# Mutating a minibinder against an archaeal adenylate cyclase

The target is an adenylate cyclase from Archaea.

Target sequence: MPVRSEAIANIKARVMRTVRLGPQIEAPFKLSERFLRRHINERLRMAVLIADIAESTRLSLELPSKILATIIQVFSQEMALLVIGHGGYVLKYVGDAVLSFFPAEYNPTAACTTAVKCAVSMMSIVNDALNPALTEMGYPSIYTKIGIDFGQNLIMIYGKSNEESYVDIIGPAVSMASKITSIAGARQLIVGQDAYAMLEQDMQSRFVEFSVNTYRWGFIDPVTRDPYKLYLYSPY

Starting minibinder: MPPWTREEKEELKKLLRIYAEMGIINVDFFADIIKNYFEENKTGKDDPDYIEIISLLKELGLDEIMEKVQ

Folding the sequences together gives this model.
């Protein structure tokens, strides 16, 4: 799912401006907050996509903090723009991770398939736009890792007043997407069985079952009593 | 839903400009956002906010979105 060459050139230019001048957009959380406030106290089905920088602990130990901060700003900005461009919402940044969601409403297959297409575009953009621009500016290359799962999450509010409250999502899809992302390696896109089951058949065929050490992955499917299955994007 | 704040309105307009430049845009997603903008701000077709958004869509060449929200 390659991004058009015109878009790659525009992304490179924005990355170079971001390195020179700092972030070019404010974090786009207002759209997600507005969506979620329409659904306070509801449980919504959604695909949750979390994109992270691989080996970020090693990078934080090896890089000057100013270099790392610039890399995180570039990464979070461009991943957030890809999410919104694919029709998802950016909930928040968690360190160097971008947490996003794609509401399913009446079409879980579209939500999950769109989330996977977005993730594939993220990997392509990191390789074809971010890293070339970063290395041209004297920065090291980075690699993303991405976790996706699907399920119901509760939309909740923290705080008593509108002015001091904020909205978040909690539930199994967020929790599972986070844990999947934590075990993914560099350049890996891993989806949970609940997201995999919703994918269009064409997209399903691009994944293989991902074997995980039970020490690192202990979740059980309550119906089958087998380990909760994970699938690795492997289009080749 | 309350009317959109100035900051929310500016975020939408900035995003439209970025996505027109990038060429990666989900037409239905943005059309739905703009419909919600008109509904939640109670924006009629003679309202300056309506005219501003339609003019911006024309300027940016986002014809599919413009057709869906009119």
């Amino acid at each position: 799912m390659p991004v058009r060459s015109e878009a790659i050139a525009n992304i490179k230019a924005r990355v170079m401006r971001t390195v020179r001048l700092g972030p070019q957009i404010e974090a786009p959380f207002k759209l997600s907050e507005r969506f979620l406030r329409r659904h306070i106290n509801e449980r919504l089905r959604m695909a949750v996509l979390i994109a992270d920088i691989a080996e970020s602990t090693r990078l934080s130990l090896e890089l000057p903090s100013k270099i790392l901060a610039t890399i995180i700003q570039v990464f979070s900005q461009e991943m957030a723009l890809l999410v919104i461009g694919h029709g998802g919402y950016v909930l928040k940044y968690v360190g160097d991770a971008v947490l996003s969601f794609f509401p399913a409403e009446y079409n879980p297959t579209a939500a999950c398939t769109t989330a996977v297409k977005c993730a594939v575009s993220m990997m392509s953009i990191v390789n074809d736009a971010l890293n070339p621009a970063l290395t041209e500016m004297g920065y090291p290359s980075i690699y993303t890792k991405i976790g996706i799962d699907f399920g119901q999450n509760l939309i909740m509010i923290y705080g008593k007043s509108n002015e001091e409250s904020y909205v978040d999502i909690i539930g199994p899809a967020v929790s599972m997407a986070s844990k999947i992302t934590s075990i993914a390696g560099a350049r890996q896109l891993i989806v949970g069985q609940d997201a995999y089951a919703m994918l269009e058949q064409d997209m399903q065929s691009r994944f293989v079952e991902f074997s995980v050490n039970t020490y690192r992955w202990g979740f059980i499917d309550p119906v089958t009593r087998d380990p909760y299955k994970l699938y690795l994007y492997s289009p080749y | 839903m309350p009317p959109w704040t100035r900051e929310e309105k500016e975020e939408l307009k900035k995003l439209l400009r970025i996505y027109a430049e990038m060429g990666i845009i989900n037409v239905d997603f943005f059309a739905d956002i703009i419909k919600n903008y008109f509904e939640e701000n109670k924006t009629g077709k003679d309202d300056p906010d309506y005219i501003e958004i339609i003019s911006l869509l024309k300027e940016l060449g986002l014809d599919e979105i413009m057709e869906k929200v009119q």

Every structure and outcome here comes from prediction, and none has been measured at the bench.

## Step 1: G23->A

With G23->A, the binder ranks about level with the starting design. G23 lies in the loop after helix 1, where its backbone hydrogen-bonds to target R4. Alanine loses that bond and only grazes target A7. The loop appears to tolerate a methyl group, and the bond to R4 seems dispensable. The starting design remains the current lead.

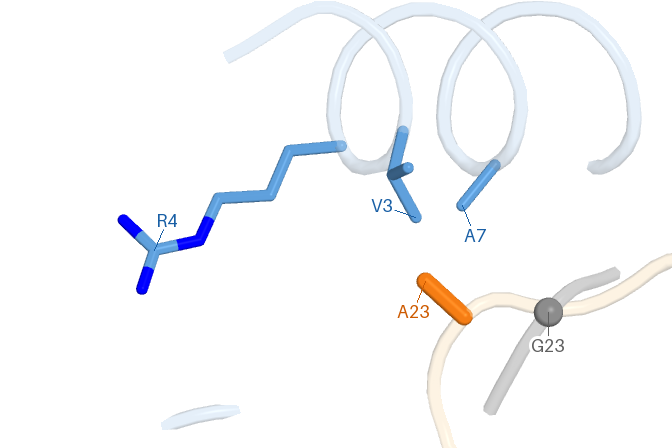
Close-up of G23->A near target V3, R4 and A7, with the old side chain in gray, the new one in orange and target residues in blue. Each close-up shows one of several predicted models, with close polar atoms joined by dashes; the text follows the consensus of the predictions, so the two can differ.

## Step 2: E8->Y

E8->Y ranks far lower than the current lead. In helix 1, E8 rests against target K30 and R34 and forms a salt bridge with R34. Tyrosine still lies against R34, but it has no charge to pair with the arginine and it leaves K30. Binder M1 also gives up its packing on target R34, R37 and R38, while P2 settles against target R34 and F35. A carboxylate probably suits this basic patch better than a bulky neutral ring. E8 stays.

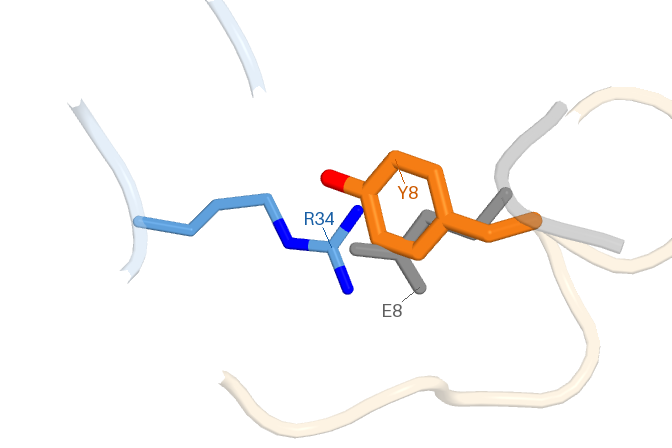
E8->Y beside target R34, with the old binder overlaid on the new pose.

## Step 3: P2->E

Predicted binding is essentially unchanged by P2->E. In the binder's N-terminal loop, P2 hydrogen-bonds to target R34 through its backbone, an interaction that glutamate preserves. Glutamate adds a hydrogen bond to target N162, but binder W4 slips off target L31 and binder E7 off target K30. The gains and losses may offset each other, and the mutation is not kept.

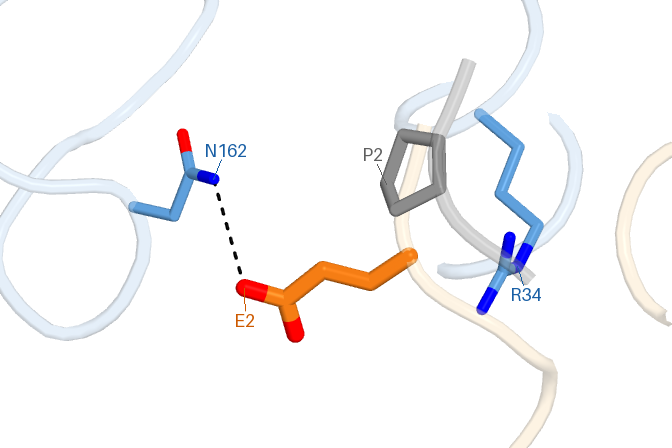
P2->E with target R34 and N162.

## Step 4: E11->D

E11->D leaves the ranking about where it was. From helix 1, E11 packs against target P28 and K30 and hydrogen-bonds to the backbone of K30 and L31. Aspartate, shorter by a methylene, makes none of these contacts and instead sits against target E26, close to a like charge. That looks unfavorable, so the tie suggests that the hydrogen bonds of E11 are not essential. The current lead is unchanged.

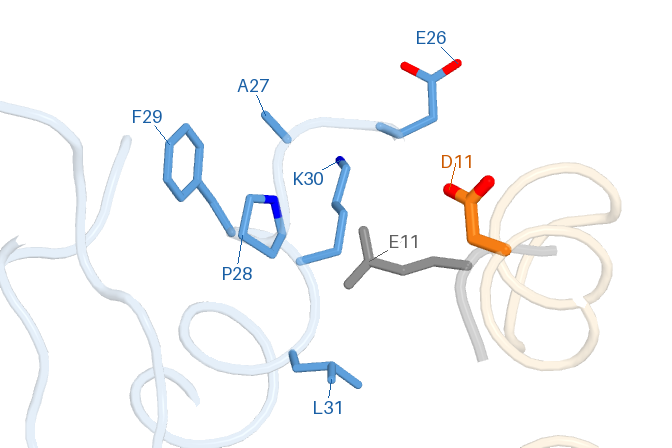
E11->D alongside the target stretch from E26 to L31.

## Step 5: E59->K

Predicted binding is stronger with E59->K. Position 59 is in helix 3, and neither glutamate nor lysine has a lasting contact with the target. The contact gained is elsewhere, between binder K14 and target I25. Reversing a charge could alter the binder's internal electrostatics or how its helices settle, but the contacts do not establish a cause. This variant becomes the current lead.

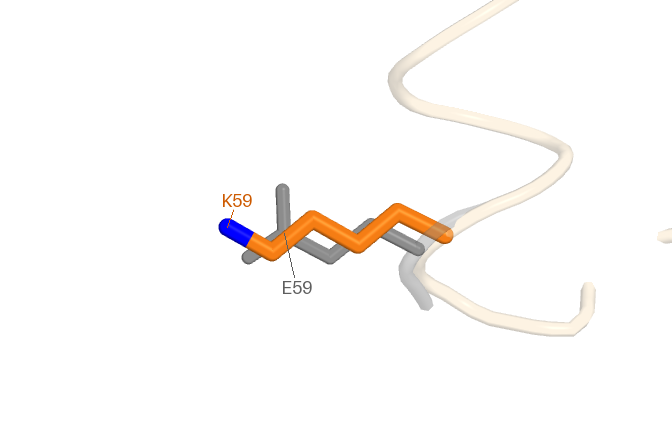
E59->K, with no target residue near enough to be drawn.

## Step 6: E7->I

The E7->I variant ranks lower than the current lead. E7, early in helix 1, lies against target K30, whereas isoleucine only brushes K30 and L31. The binder's N-terminal loop rearranges as well: P2 loses its backbone hydrogen bond to target R34, and W4 leaves target L31 and meets E33. A flexible acidic side chain plausibly fits beside the lysine better than a branched hydrophobic one, though the shifted loop may account for part of the drop. E7 is retained.

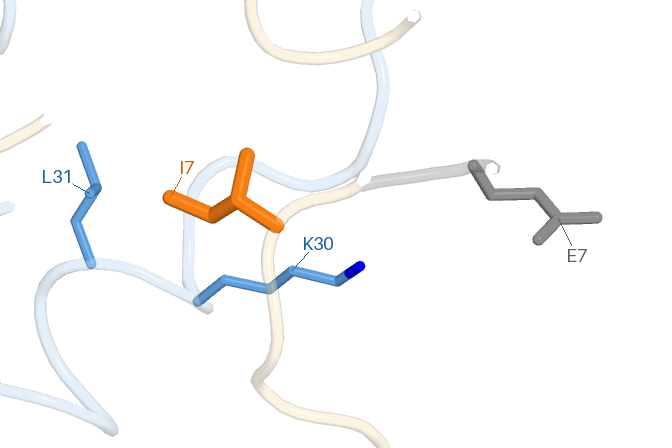
E7->I near target K30 and L31, with the old binder superimposed on the new pose.

## Step 7: M1->A

M1->A gives weaker predicted binding. At the tip of the binder's N-terminal loop, methionine lies across R34, R37 and R38 on a target helix. Arginines have hydrocarbon stems and flat charged ends, both of which can pack against a long nonpolar side chain. Alanine hardly reaches R34, and binder E7 and E11 also lose contacts around target K30. The likely cost is the lost cover over the arginines. The mutation is dropped.

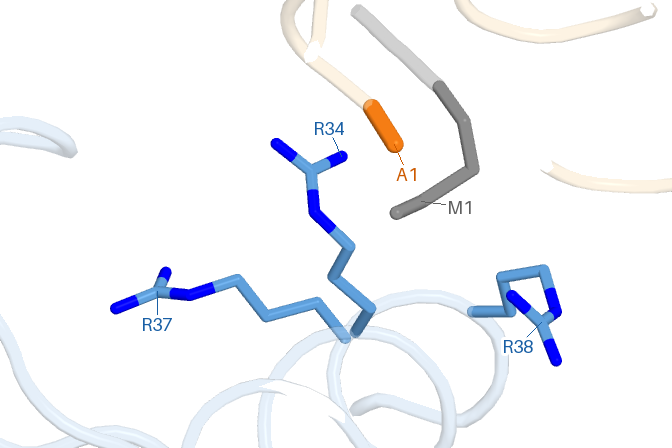
M1->A beside target R34, R37 and R38.

## Step 8: M1->E

Placing an acid at the same position, M1->E, ranks far lower than the current lead. Glutamate might seem a natural partner for target R34, R37 and R38, yet it makes only glancing contact and forms no salt bridge. Binder W4, E7 and E8 lose packing on the target too. Together with the alanine result, this suggests that position 1 contributes through close packing, which an opposite charge nearby does not replace. Methionine stays.

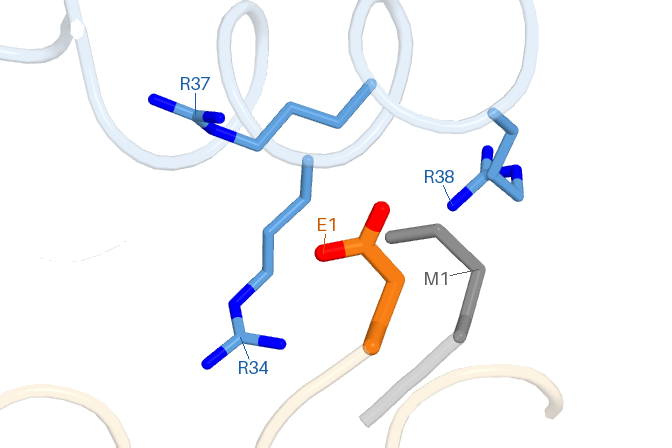
M1->E with target arginines R34, R37 and R38.

## Step 9: N36->R

N36->R makes no appreciable difference to the ranking. In the current lead, N36 of helix 2 packs against target R38. Arginine keeps that packing while bringing a positive charge close to another, and the other contacts hold. Arginines can stack despite their like charges, which may explain the tolerance. The current lead keeps its asparagine.

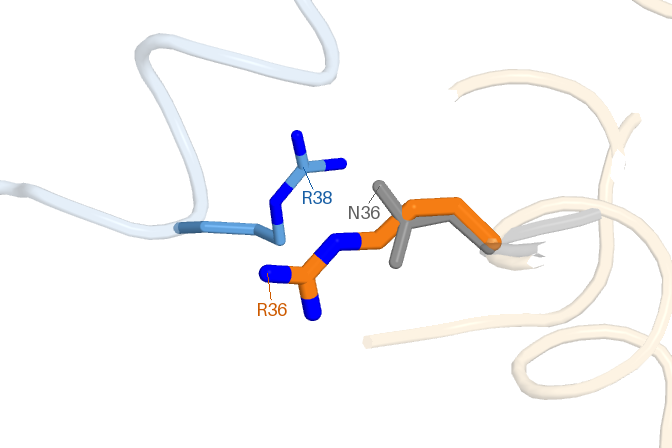
N36->R next to target R38.

## Step 10: F29->L

Predicted binding is much weaker after F29->L. The binder's F29, in helix 2, lies on target G87 and G88 and against Y89 in the strand that follows. Glycines leave the backbone exposed, offering a surface well suited to a flat ring. Leucine touches target I84, G87 and Y89 but misses G88, and binder E7 and E11 lose contacts around target K30. Hydrophobic character alone seems insufficient, with the ring's breadth and shape probably mattering. F29 is kept.

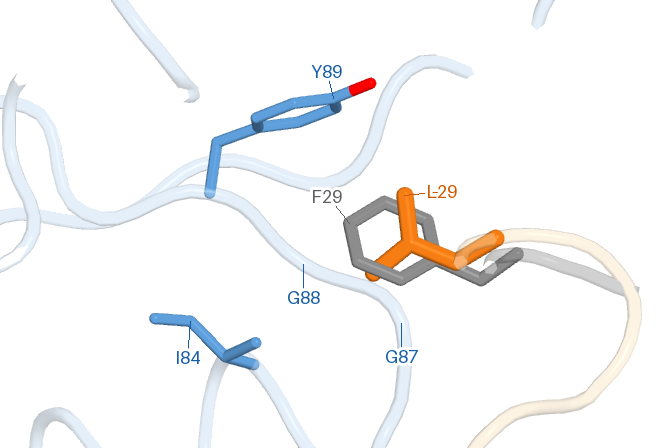
F29->L against target I84, G87, G88 and Y89.

## Step 11: E11->Q

E11->Q ranks on a par with the current lead. Glutamine has the length of glutamate without its charge. It stays against target P28, but hydrogen-bonds to the backbone of target A27 in place of K30 and L31. Binder L15 also comes away from target L31 and I84. Since aspartate tied as well, position 11 appears to accept several polar arrangements. The mutation is not carried forward.

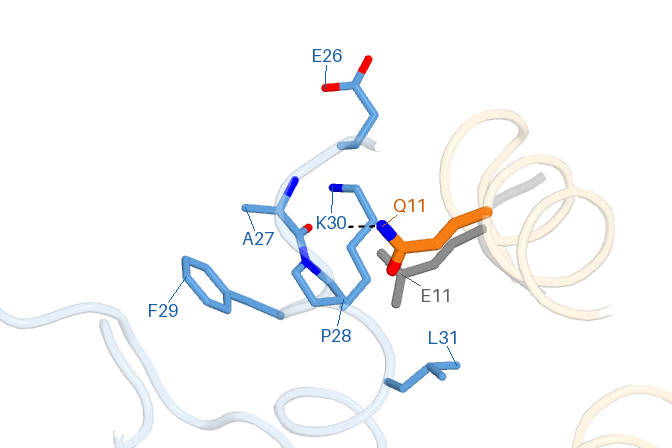
E11->Q beside target residues E26 through L31.

## Step 12: Y19->I

With Y19->I, predicted binding stays about the same. Y19, in helix 1, packs against L81, I84 and G85 on a target helix and hydrogen-bonds to the backbone of L81 and G85. Isoleucine barely meets these residues, and binder W4, E7 and E8 lose packing too. The contacts do not explain why so much can go without a penalty, but the tyrosine seems to contribute less than its appearance suggests. The current lead stands.

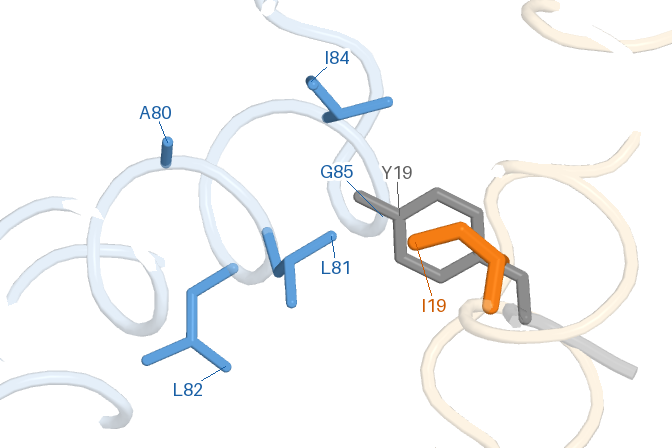
Y19->I near target A80, L81, L82, I84 and G85.

## Step 13: W4->Y

The W4->Y variant ranks far lower. From the binder's N-terminal loop, tryptophan spans target L31 and R34, its large ring system suiting both a leucine and the face of an arginine. Tyrosine retains only R34, and binder E7, E8 and E11 lose packing on the target. The smaller, more polar ring may seat this end of the binder less well. Because the L31 contact also disappears in the level steps 3 and 12, its loss is unlikely to be the whole explanation. W4 remains.

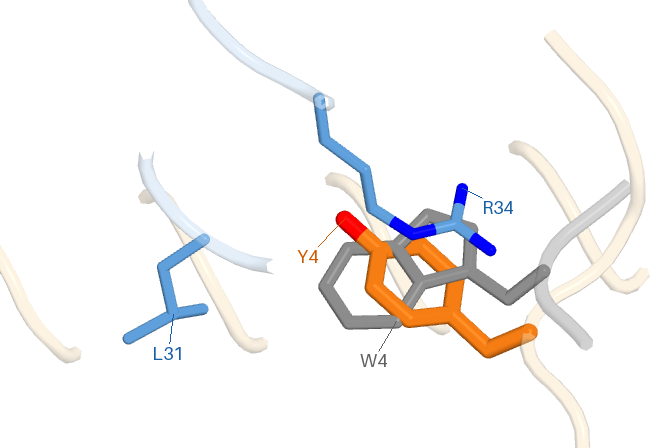
W4->Y with target L31 and R34.

## Step 14: M1->I

M1->I also revisits the N-terminus, and its predicted binding is weaker than the current lead's. Isoleucine packs against target R38 but no longer against R34 or R37, and binder W4, E7 and E8 lose contacts. It is hydrophobic like methionine, but shorter and branched near the backbone. All the replacements at position 1 fit the inference that a long, flexible, nonpolar chain covers these arginines best. M1 is retained.

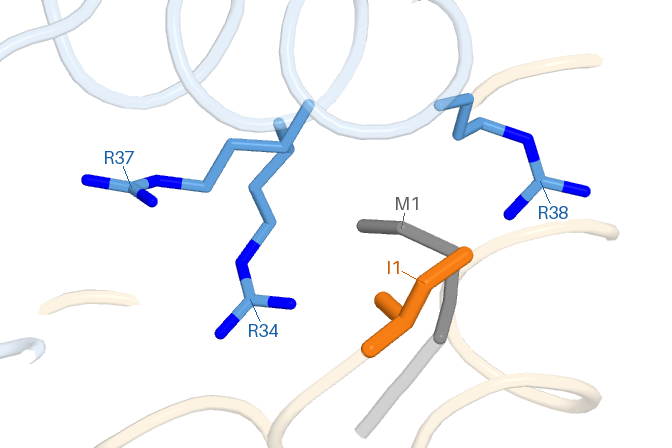
M1->I alongside target R34, R37 and R38.

## Step 15: Y19->N

Y19->N ranks higher than the current lead. Asparagine gives up the tyrosine's hydrogen bonds and only skims target L81, I84 and G85. Other binder residues gain packing: M22 on target L81, F29 on target I84 and L15 on target P28.

Removing the ring may let these hydrophobic neighbors settle closer. Size cannot be the whole reason, since isoleucine also removes the ring and only ties. Unlike that variant, this one preserves the contacts of W4, E7 and E8, though why is unclear. Y19->N joins E59->K in the new current lead.

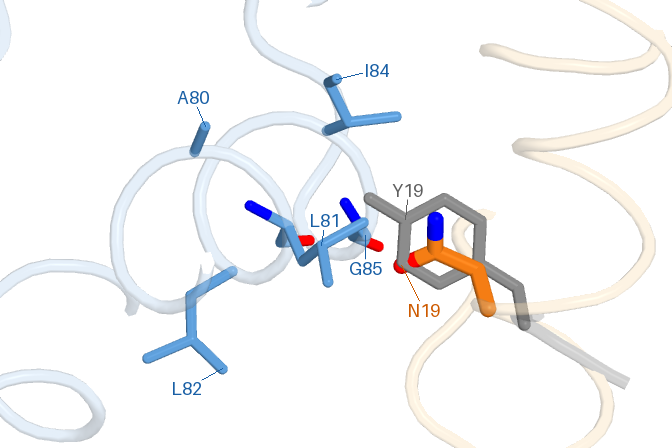
Y19->N beside target A80, L81, L82, I84 and G85.

## Step 16: E8->Y

Made on the new current lead, E8->Y ranks lower. This time tyrosine rests on target K30 and leaves R34, while binder M1 loses target R38. Binder E21 gains a hydrogen bond to target N10, apparently without making up the difference. The drop is smaller than in step 2, but in both backgrounds the salt bridge to R34 is lost, which supports a role for the acid at position 8. Glutamate stays.

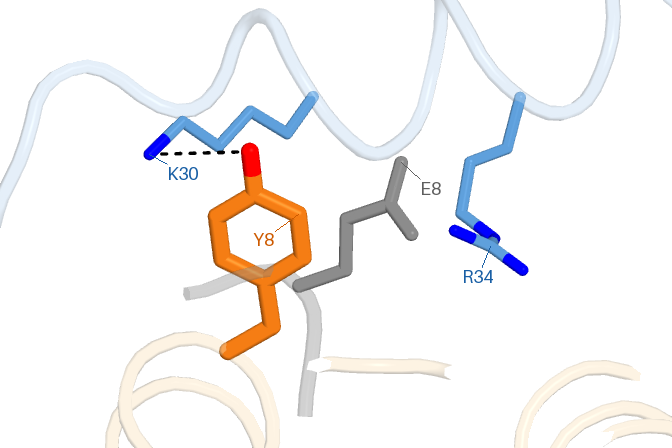
E8->Y near target K30 and R34.

## Step 17: I25->L

The ranking holds steady with I25->L. The binder's I25 sits in the loop between helices 1 and 2 and has only marginal contact with target G85, as does leucine. No other contacts change. Exchanging similar hydrophobic side chains at the fringe of the interface seems to matter little, and the mutation is not kept.

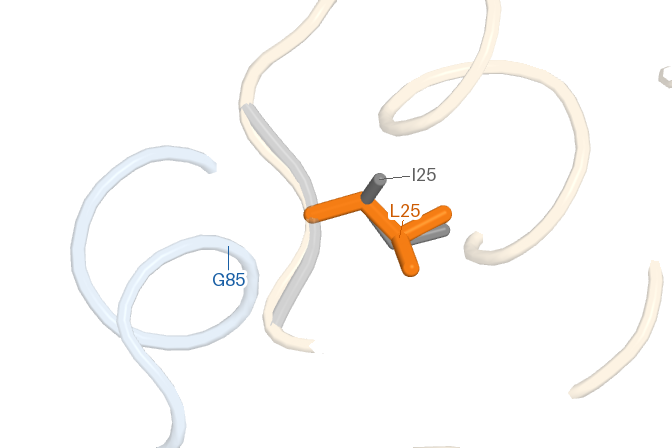
I25->L next to target G85.

## The final design

The best design is the one from step 15, carrying Y19->N/E59->K. It ranks far higher than the starting design, and its interface is predicted with confidence.

Final sequence: MPPWTREEKEELKKLLRINAEMGIINVDFFADIIKNYFEENKTGKDDPDYIEIISLLKKLGLDEIMEKVQ

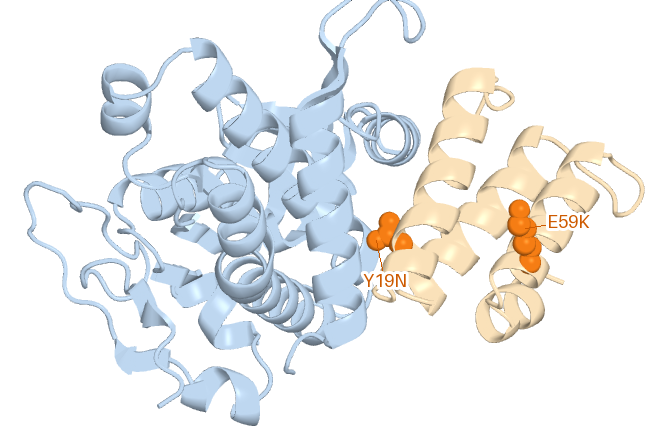
The whole final complex, with the target in pale blue, the binder in pale orange and the side chains that differ from the start as orange spheres.

## What the predictions favor against this target

At the target's basic patch of K30, R34, R37 and R38, the predictions favor close packing combined with well-placed acids. The binder does best with a long nonpolar methionine at position 1, tryptophan at 4 spanning target L31 and R34, and glutamates at 7 and 8, the latter paired with R34. Binder E40 also forms salt bridges with target R34 and R38, though it is not tested here.

On the target surface from L81 to Y89, the predictions favor phenylalanine at binder position 29, lying over the exposed glycines. Binder L15, I18, M22, I24 and F30 add hydrophobic packing nearby, and N26 hydrogen-bonds to the backbone of target G85 and H86, although their roles rest on modelled contacts alone. Position 19 fares best as a small polar asparagine that scarcely touches the target. Lysine is preferred to glutamate at 59, away from the interface, for reasons that remain unclear.

Binder positions 2, 11, 23, 25 and 36 accept the substitutions tried without gaining from them. The changes to avoid are a shorter, branched or acidic side chain at 1, a smaller ring at 4, isoleucine or tyrosine in place of the acids at 7 and 8 respectively, and the loss of the aromatic ring at 29.